# Design review: an antibody Fv against Immunity protein 35

The surface of Immunity protein 35 covered by this Fv had three parts: a helix near the N terminus, a hairpin with a tryptophan beside an acidic turn, and a later helix leading into a strand near the C terminus.

Target sequence: MIKWEQVKRDDVVRAIQEYDRLGPESFFAEHGFGYATTYELVWEDRYYPPKAILGTAYELATGHRLGSGDFEGGKSGAVRVLGRLGFTVQPQRPAR

Starting design: VH: EVTLKESGPALVKPTQTLTLTCTFSGFSLSDPGATAGWIRQPPGKALEWLANIGYLDQEEYNPSLKNRLTISKDTSKNQVVLTMTNMDPVDTATYYCARLSDSMIHVWGQGTMVTVSS VL: DIQMTQSPSSLSASVGDRVTITCLASEDILNVLAWYQQKPGKAPKLLIYAASRLQSGVPSRFSGSGSGTDYTLTISSLQPEDFATYYCQQYIYQPLTFGGGTKVEIK

Here is the predicted structure of the unmutated complex.
């Protein structure tokens, strides 16, 4: 059972900062996720995959690794959890 | 060109409930990622965060004040409303509404001074 | 709660001086820090976010640096319009908290 209440804002920020340090391809290989398709996490004028960031934040908080298939990425999943933590998650931009 | 305007009473008596309204111009509270909040500043003192309301109506409150605060959003009027119960003279401050991104404050309103006295 | 301690509380400097303002956080805030400028009778204005990124439209004489618990705002060549109070703010932890401010006065 996933205990989302154990994830704190600094866990999410650390996951974001690791994503920035590694770049998307290395980050996904390290943590077992992929690119976002529907929503994006907005942080400090940059954009991040919500599911990959939240899954990694959970591992940082608890030591338990999640795979992409273990939870939902959308409004019933990662978007909701990140939103409750006060992060901005929005529909993916049509152009970059 | 985004502007925010606070409205509400300038004078409130102790124990009364304060209601402040923030009207947004230059963008819509219906836009994805739209987050609004309230900050206050007592005369000559530090800024204090009060509350946020996010795009999906997620509400967040300063824990020291959470039992006194309610934030709500009316997207049809492009407004955010703050209600603060049981006002006390120590609550005298300039109240600012704000547009936030990532919990940073990108745009501040001009502020409205609220004095609490009998 | 994260306490933000600014120093000095006030300073006086001449036009052209380099001014440095310090902000100390009670614990690591991971560079998640903003700086605001507030002129008398006006609302604060965002200058810097992410500790070191300059907000659009802010003059390049403003810069931010630091990491962990220690952060600085620098004005490389003070101008008369820089007379203001400056606040730091952490935005990683809730409640969001601000420093007590630094009043910069031009001699």
């Amino acid at each position: 059972m996933i205990k989302w209440e154990q994830v704190k804002r600094d866990d999410v920020v650390r996951a974001i900062q690791e994503y920035d340090r590694l770049g998307p391809e290395s980050f996904f290989a390290e943590h077992g996720f992929g690119y976002a398709t529907t929503y994006e996490l907005v942080w400090e004028d940059r954009y991040y995959p919500p599911k990959a960031i939240l899954g990694t934040a959970y591992e940082l908080a608890t030591g338990h690794r999640l795979g992409s298939g273990d939870f939902e990425g959308g409004k019933s999943g990662a978007v909701r959890v990140l939103g409750r933590l006060g992060f901005t998650v929005q529909p993916q931009r049509p152009a970059r | 060109e985004v502007t925010l305007k606070e409205s509400g009473p300038a004078l409130v008596k102790p124990t009364q409930t304060l209601t402040l309204t923030c009207t947004f111009s230059g963008f819509s509270l219906s836009d994805p990622g739209a987050t609004a909040g309230w900050i206050r500043q007592p005369p000559g003192k530090a800024l204090e965060w009060l509350a946020n309301i996010g795009y999906l109506d997620q509400e967040e409150y300063n824990p020291s004040l959470k039992n006194r605060l309610t934030i709500s959003k009316d997207t049809s009027k492009n407004q955010v409303v703050l209600t603060m119960t049981n006002m006390d003279p120590v609550d005298t401050a300039t109240y600012y509404c704000a547009r936030l991104s990532d919990s940073m404050i990108h745009v501040w309103g001009q502020g409205t001074m609220v004095t609490v006295s009998s | 709660d994260i306490q933000m301690t600014q120093s000095p509380s006030s300073l006086s400097a001449s036009v052209g001086d380099r001014v440095t303002i310090t902000c100390l956080a009670s614990e690591d805030i991971l560079n998640v820090l903003a700086w605001y400028q507030q002129k008398p009778g006006k609302a604060p204005k965002l200058l810097i976010y992410a500790a070191s990124r300059l907000q659009s439209g802010v003059p390049s004489r403003f810069s931010g640096s630091g990491s962990g618990t220690d952060y600085t705002l620098t004005i490389s060549s003070l101008q008369p319009e820089d007379f203001a109070t400056y606040y730091c703010q952490q935005y990683i932890y809730q409640p969001l908290t601000f420093g007590g401010g630094t009043k910069v006065e031009i001699k």

All structures and binding outcomes here were computed, and none was measured. Numbering is sequential along each chain and follows no antibody scheme. Binder residues are marked VH or VL, and unmarked residues belong to the target.

In the starting model, VL Leu30, VL Ile92 and VL Tyr93 lay along the first helix. VL Val32, VL Tyr91 and VH Asp102 gathered around Trp43 of the hairpin, while VH Pro32 rested on Gln90 and Pro91. Each step was made from, and compared with, the best design so far, called the working design.

## The hairpin tryptophan and the first helix

Step 1 combined VH D102Y with VL V32L, and the variant was predicted to bind far worse. VH Asp102 in CDR-H3 and VL Val32 in CDR-L1 had both leaned on Trp43, and with larger residues there the Fv could not be placed reliably. Crowding was plausible, though neither mutation could be blamed individually.

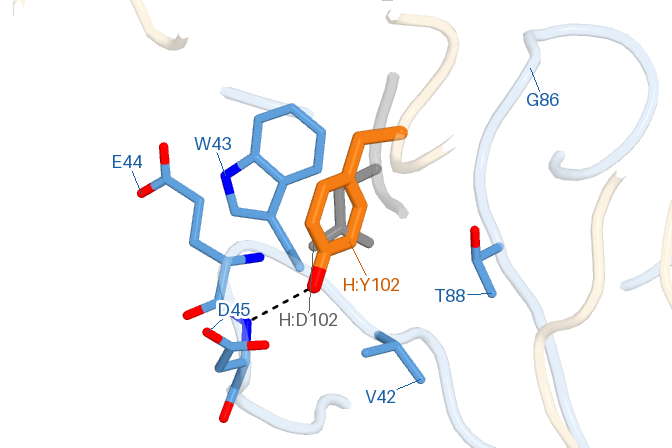
VH D102Y near Trp43, Glu44 and Thr88, with the old side chain gray, the new one orange and target residues blue. Only one of the repeated predictions is pictured each time, with dashes for its possible hydrogen bonds; the text follows the consensus of the predictions, so the two can differ.

In step 2, VL I92P sharply reduced predicted binding. In CDR-L3, VL Ile92 had covered Asp10 and Val13 while its backbone hydrogen-bonded to Arg9. The variant gave no dependable complex. Proline restricts the backbone and has less reach than isoleucine, so it may have disturbed both kinds of contact.

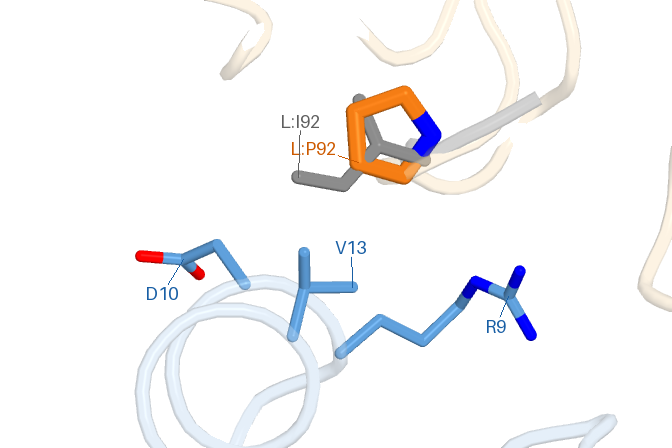
VL I92P beside Arg9, Asp10 and Val13.

Step 3 made VH D102M, and the computed consequence was greatly weakened binding. Aspartate had sat against Trp43, whereas methionine left the binding mode unresolved. This position alone could therefore account for a loss like that in step 1, perhaps because it had room only for a short polar side chain.

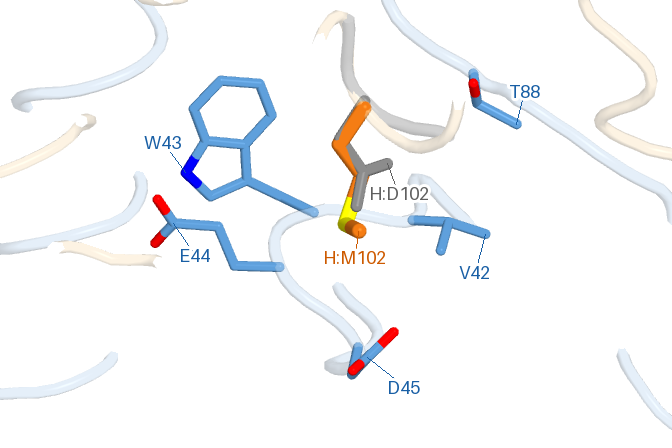
VH D102M laid onto the earlier design's pose, near Val42, Trp43 and Thr88.

## CDR-H2 and the two helices

The expected effect of VH Q58F, step 4, was stronger binding. Glutamine at this CDR-H2 position had only grazed Gly83 and Phe87, but phenylalanine settled against Gly83 and Arg84 on the later helix. Glycine leaves a helix surface exposed, and with the aliphatic stem of arginine it probably offered a seat for the ring. Elsewhere, VL Tyr93 gained a hydrogen bond to Asp10. This variant replaced the start as the working design.

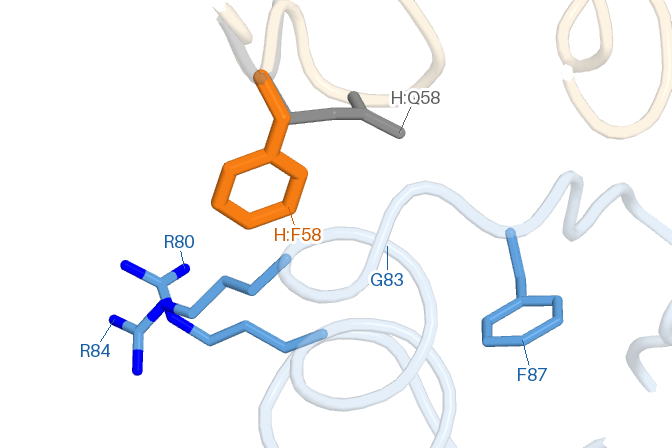
VH Q58F with Arg80, Gly83, Arg84 and Phe87.

Step 5 paired VH G33A with VL L30F, and its modelled affinity came out far behind the working design. VH Gly33 in CDR-H1 had skimmed Thr88 and Gln90. VL Leu30 in CDR-L1 had lain on Val13 and Arg14, its backbone hydrogen-bonded to Gln17. Added bulk at either site might have interfered, but no trustworthy structure emerged to show where.

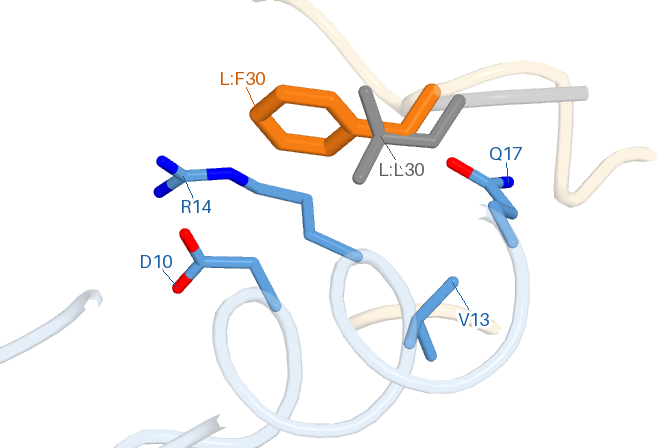
VL L30F beside Val13, Arg14 and Gln17.

In step 6, VH P32Y with VL L30S was predicted to make the Fv hold the target far less tightly. Serine would offer Val13 and Arg14 less nonpolar surface than leucine, and tyrosine would replace a compact CDR-H1 proline against Gln90 and Pro91. The variant's placement was uncertain, and the two effects could not be separated.

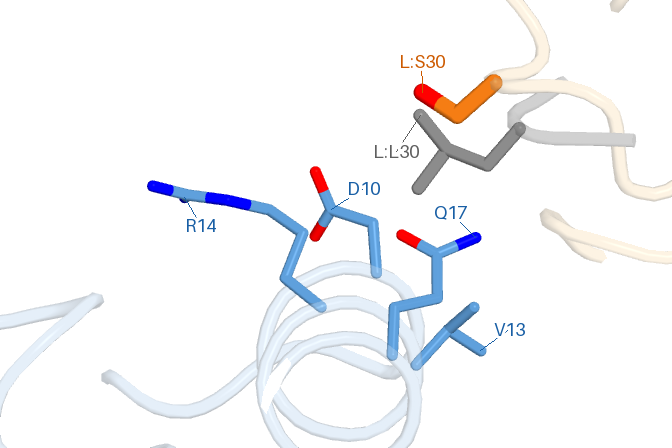
VL L30S with Asp10, Val13, Arg14 and Gln17.

The VH F58Y variant of step 7 bound about equally well in the prediction. Tyrosine lay on Gly83 and Arg84 as phenylalanine had, suggesting that the hydroxyl added little. The working design kept phenylalanine.

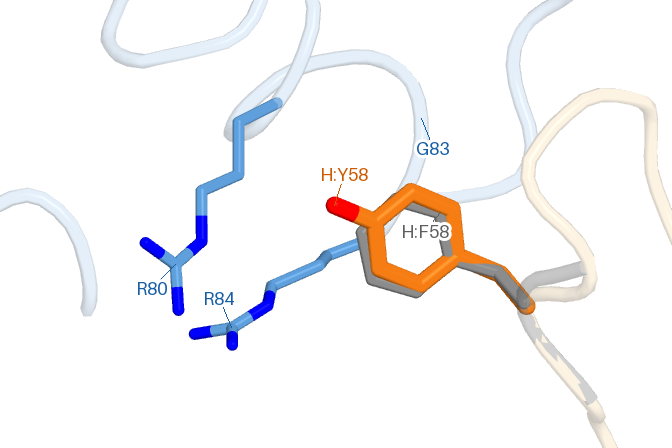
VH F58Y near Arg80, Gly83 and Arg84.

In step 8, VH G54N boosted predicted binding. Glycine at this CDR-H2 position had made no lasting contact, whereas asparagine hydrogen-bonded to the backbone of Gly83. Carbonyls near a helix end are often free to accept such a bond from an amide. Next door, VH Tyr55 gained a hydrogen bond to the Val89 backbone, although VH Pro32 left Pro91 and VL Tyr93 lost its bond to Asp10. The mutation was carried forward.

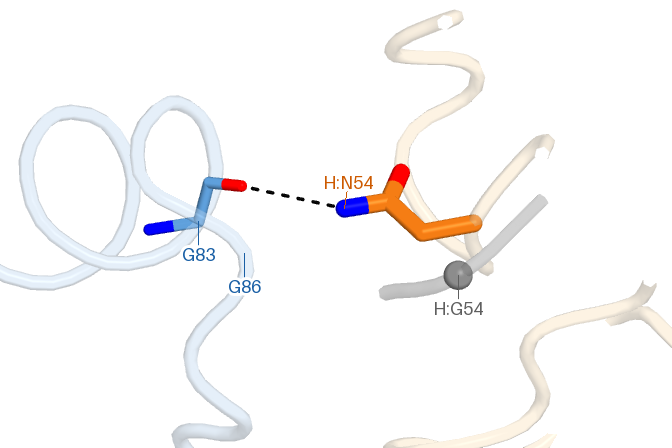
VH G54N beside Gly83 and Gly86.

Step 9 joined VL L30Q to VL I92Y, with greatly weakened binding as the modelled consequence. VL Gln30 kept the backbone bond to Gln17 but gave up leucine's packing against Val13 and Arg14. VL Tyr92 still covered Asp10 and Val13 but lacked the backbone bond to Arg9. New contacts elsewhere, including those of VH Asp102 and VL Gln94 with Arg9, apparently could not offset the poorer fit along the first helix.

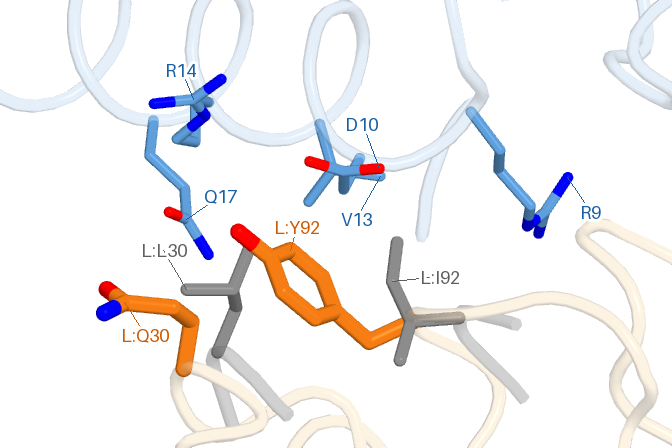
VL I92Y and VL L30Q with Arg9, Asp10, Val13, Arg14 and Gln17.

## The C-terminal strand and the helix before it

For step 10, the expected effect of VH G33K with VH Y55W was weaker binding. Lysine, like the glycine before it, only brushed the target. VH Tyr55 had rested on Thr88 and bonded to the Val89 backbone, but tryptophan lay against Lys75 instead. Losing that hold on the strand was a reasonable explanation, though the lysine may have contributed.

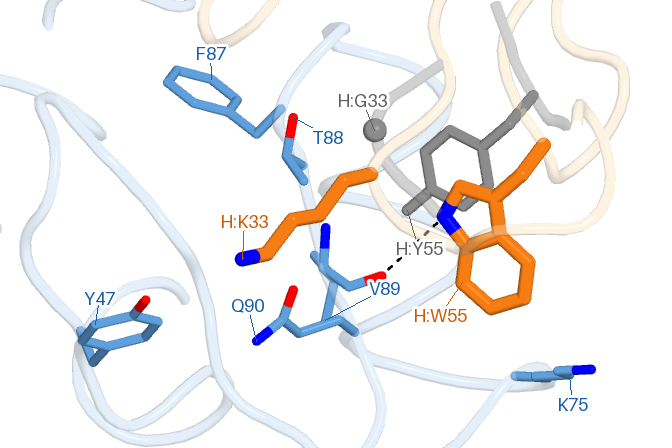
VH Y55W and VH G33K among Tyr47, Lys75, Thr88, Val89 and Gln90.

With VH F58E in step 11, computed affinity fell far behind the working design. Phenylalanine had by then spanned Arg80, Gly83 and Arg84, and glutamate yielded no credible arrangement. Although the arginines might seem to invite an acid, the result suggested that this patch called for nonpolar surface.

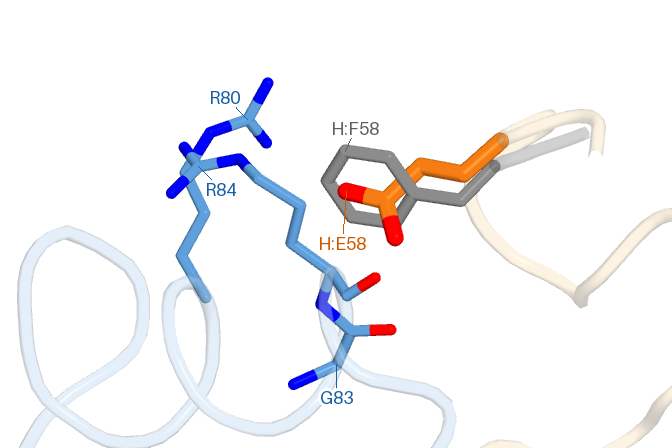
VH F58E laid onto the earlier design's pose, beside Arg80, Gly83 and Arg84.

In step 12, VH F58M with VH S103G left the Fv predicted to stick about as before. Methionine retained packing on Arg84 alone, and glycine in CDR-H3 gave up serine's faint contact with Arg9. VH Asn54 lost its bond to Gly83, while hydrogen bonds formed from the VH Asp102 backbone to Arg9 and from VL Tyr93 to Asp10. These shifts may have balanced out, and the pair was not kept.

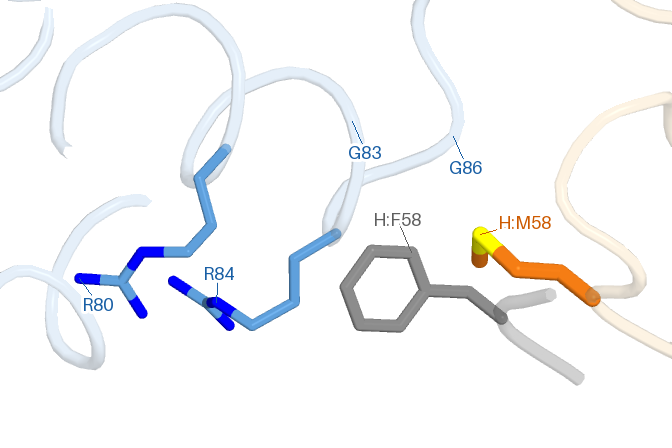
VH F58M with Arg80, Gly83, Arg84 and Gly86.

The VH N54Y variant, step 13, was predicted to bind worse. Tyrosine leaned on Gly86 in place of asparagine's hydrogen bond to Gly83, and VH Tyr55 lost its bond to Val89. The ring's packing seemed a poor exchange for polar contacts with the target backbone.

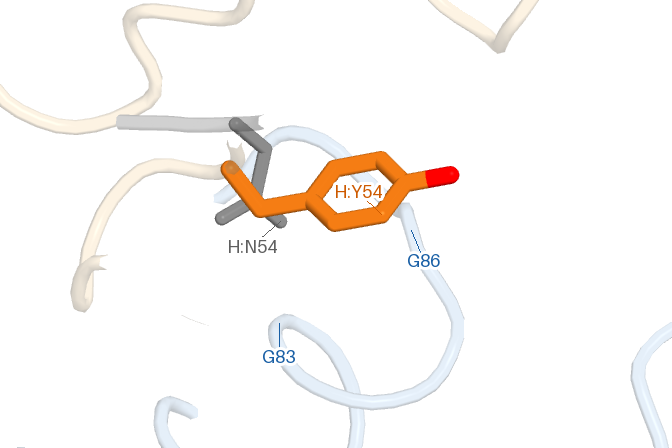
VH N54Y near Gly83 and Gly86.

## The acidic turn and the CDR-L3 contacts

In step 14, VH N54S with VL R53E reduced modelled binding. Neither new residue held a stable contact. The bond to Gly83 disappeared, as did the contacts of VL Arg53 in CDR-L2 with the Glu44 backbone and Arg46. VH Tyr55 also lost its bond to Val89 and VL Tyr49 left Asp45, despite some gains along the C-terminal strand. Removing the like charge beside Arg46 looked attractive, but it brought an acid toward an acidic turn. Neither mutation was tested alone.

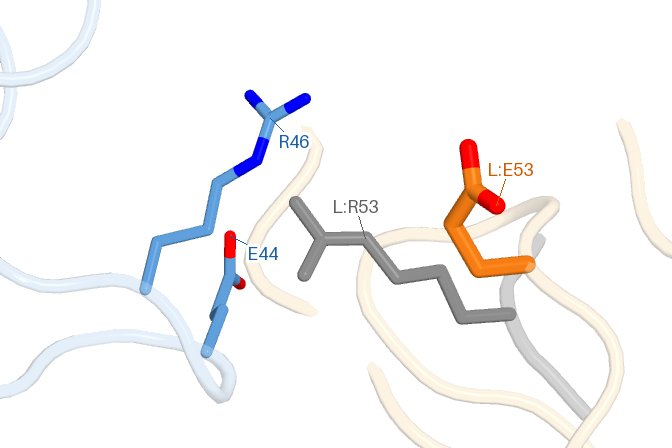
VL R53E beside Glu44 and Arg46.

Step 15 made VH D102N, and the predicted consequence was preserved binding. Asparagine stayed against Trp43 without aspartate's hydrogen bond to the Glu44 backbone. Set beside methionine and tyrosine, this suggested that compact size and polarity mattered more than charge. Aspartate was retained.

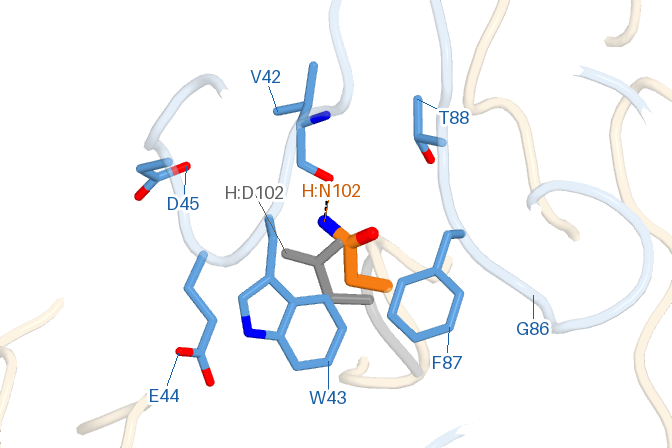
VH D102N among Val42, Trp43, Glu44, Asp45 and Thr88.

With VL Y93K in step 16, binding was expected to become neither stronger nor weaker. Lysine lay against Asp10 as tyrosine had, with no salt bridge seen despite the opposite charges. The ring appeared dispensable, but the working design was left unchanged.

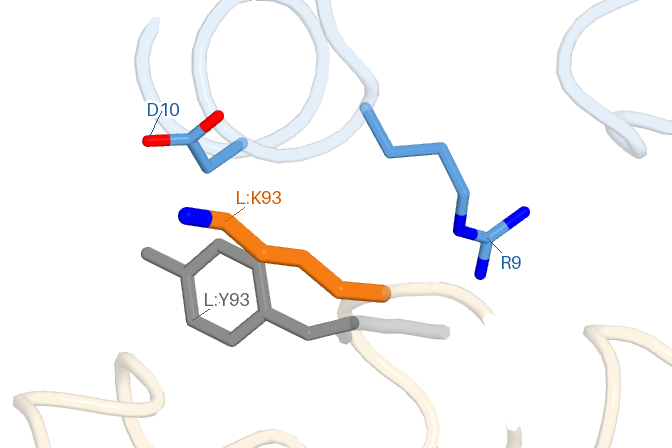
VL Y93K near Arg9 and Asp10.

Step 17 combined VH I105R with VL Q94Y, and predicted affinity came out ahead of the working design. Neither original residue had engaged the target consistently. VH Arg105 in CDR-H3 now formed a salt bridge with Asp45, and VL Tyr94 in CDR-L3 lay against Arg9. VH Asp102 met Val42 and traded its earlier Glu44 bond for backbone-to-backbone bonds with Glu44 and Asp45, while VL Tyr49 lost its bond to Asp45. Charge pairing, aromatic packing or both could have supplied the gain, and both mutations were adopted.

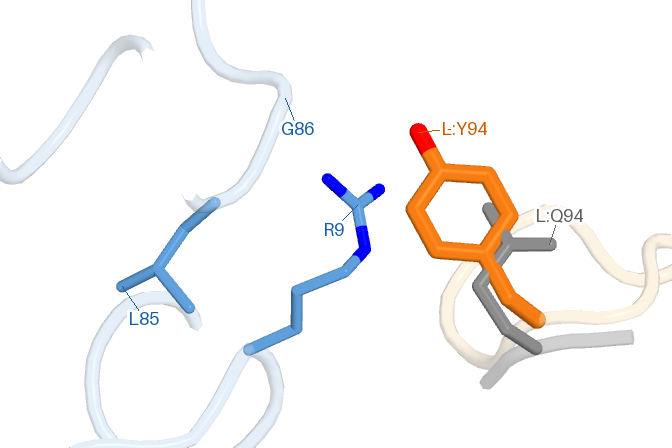
VL Q94Y with Arg9, Leu85 and Gly86.

In step 18, VL I92R was predicted to make the Fv stick far less tightly. Isoleucine had fitted against Asp10 and Val13, and arginine left no well-defined complex. A long charged side chain probably suited this partly nonpolar spot poorly, even with an acid nearby.

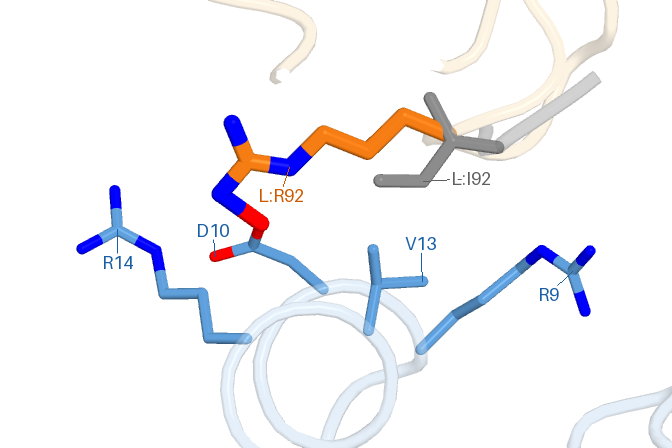
VL I92R beside Arg9, Asp10, Val13 and Arg14.

## The interface as a whole

The best design overall came from step 17 and carried VH G54N, VH Q58F, VH I105R and VL Q94Y. It was predicted to bind far better than the start, with a confidently modelled interface.

Final design: VH: EVTLKESGPALVKPTQTLTLTCTFSGFSLSDPGATAGWIRQPPGKALEWLANINYLDFEEYNPSLKNRLTISKDTSKNQVVLTMTNMDPVDTATYYCARLSDSMRHVWGQGTMVTVSS VL: DIQMTQSPSSLSASVGDRVTITCLASEDILNVLAWYQQKPGKAPKLLIYAASRLQSGVPSRFSGSGSGTDYTLTISSLQPEDFATYYCQQYIYYPLTFGGGTKVEIK

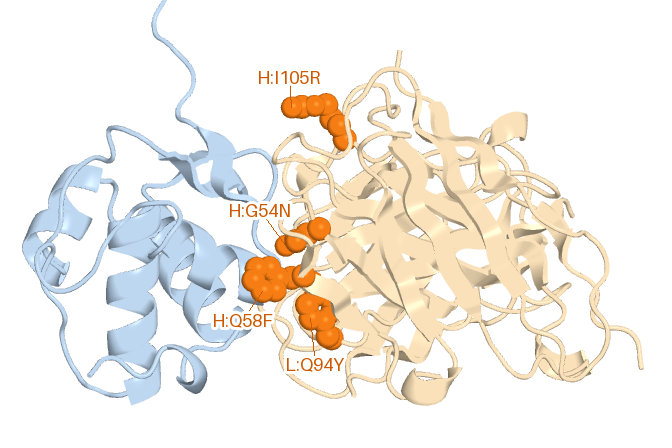
The final complex, with the target pale blue, the binder pale orange and side chains that differ from the start as orange spheres.

Along the first helix, the predictions favored aliphatic side chains at VL Leu30 and VL Ile92, while VL position 93 accepted tyrosine or lysine. The evidence for VL Leu30 and VL Tyr94 came only from paired mutations. At the hairpin, they favored aspartate or asparagine at VH position 102 and, again on paired evidence, arginines at VH position 105 and VL position 53. VL Tyr91 reached both helix and hairpin but was never varied.

On the later helix and strand, the predictions favored the amide of VH Asn54, the backbone contact of VH Tyr55, and a largely nonpolar side chain at VH position 58: phenylalanine, tyrosine or possibly methionine. They argued against glutamate there, against bulk at VH positions 54 and 102, and against proline or arginine at VL position 92. Above all, they discouraged trading close nonpolar packing for a charge merely because its opposite lay nearby.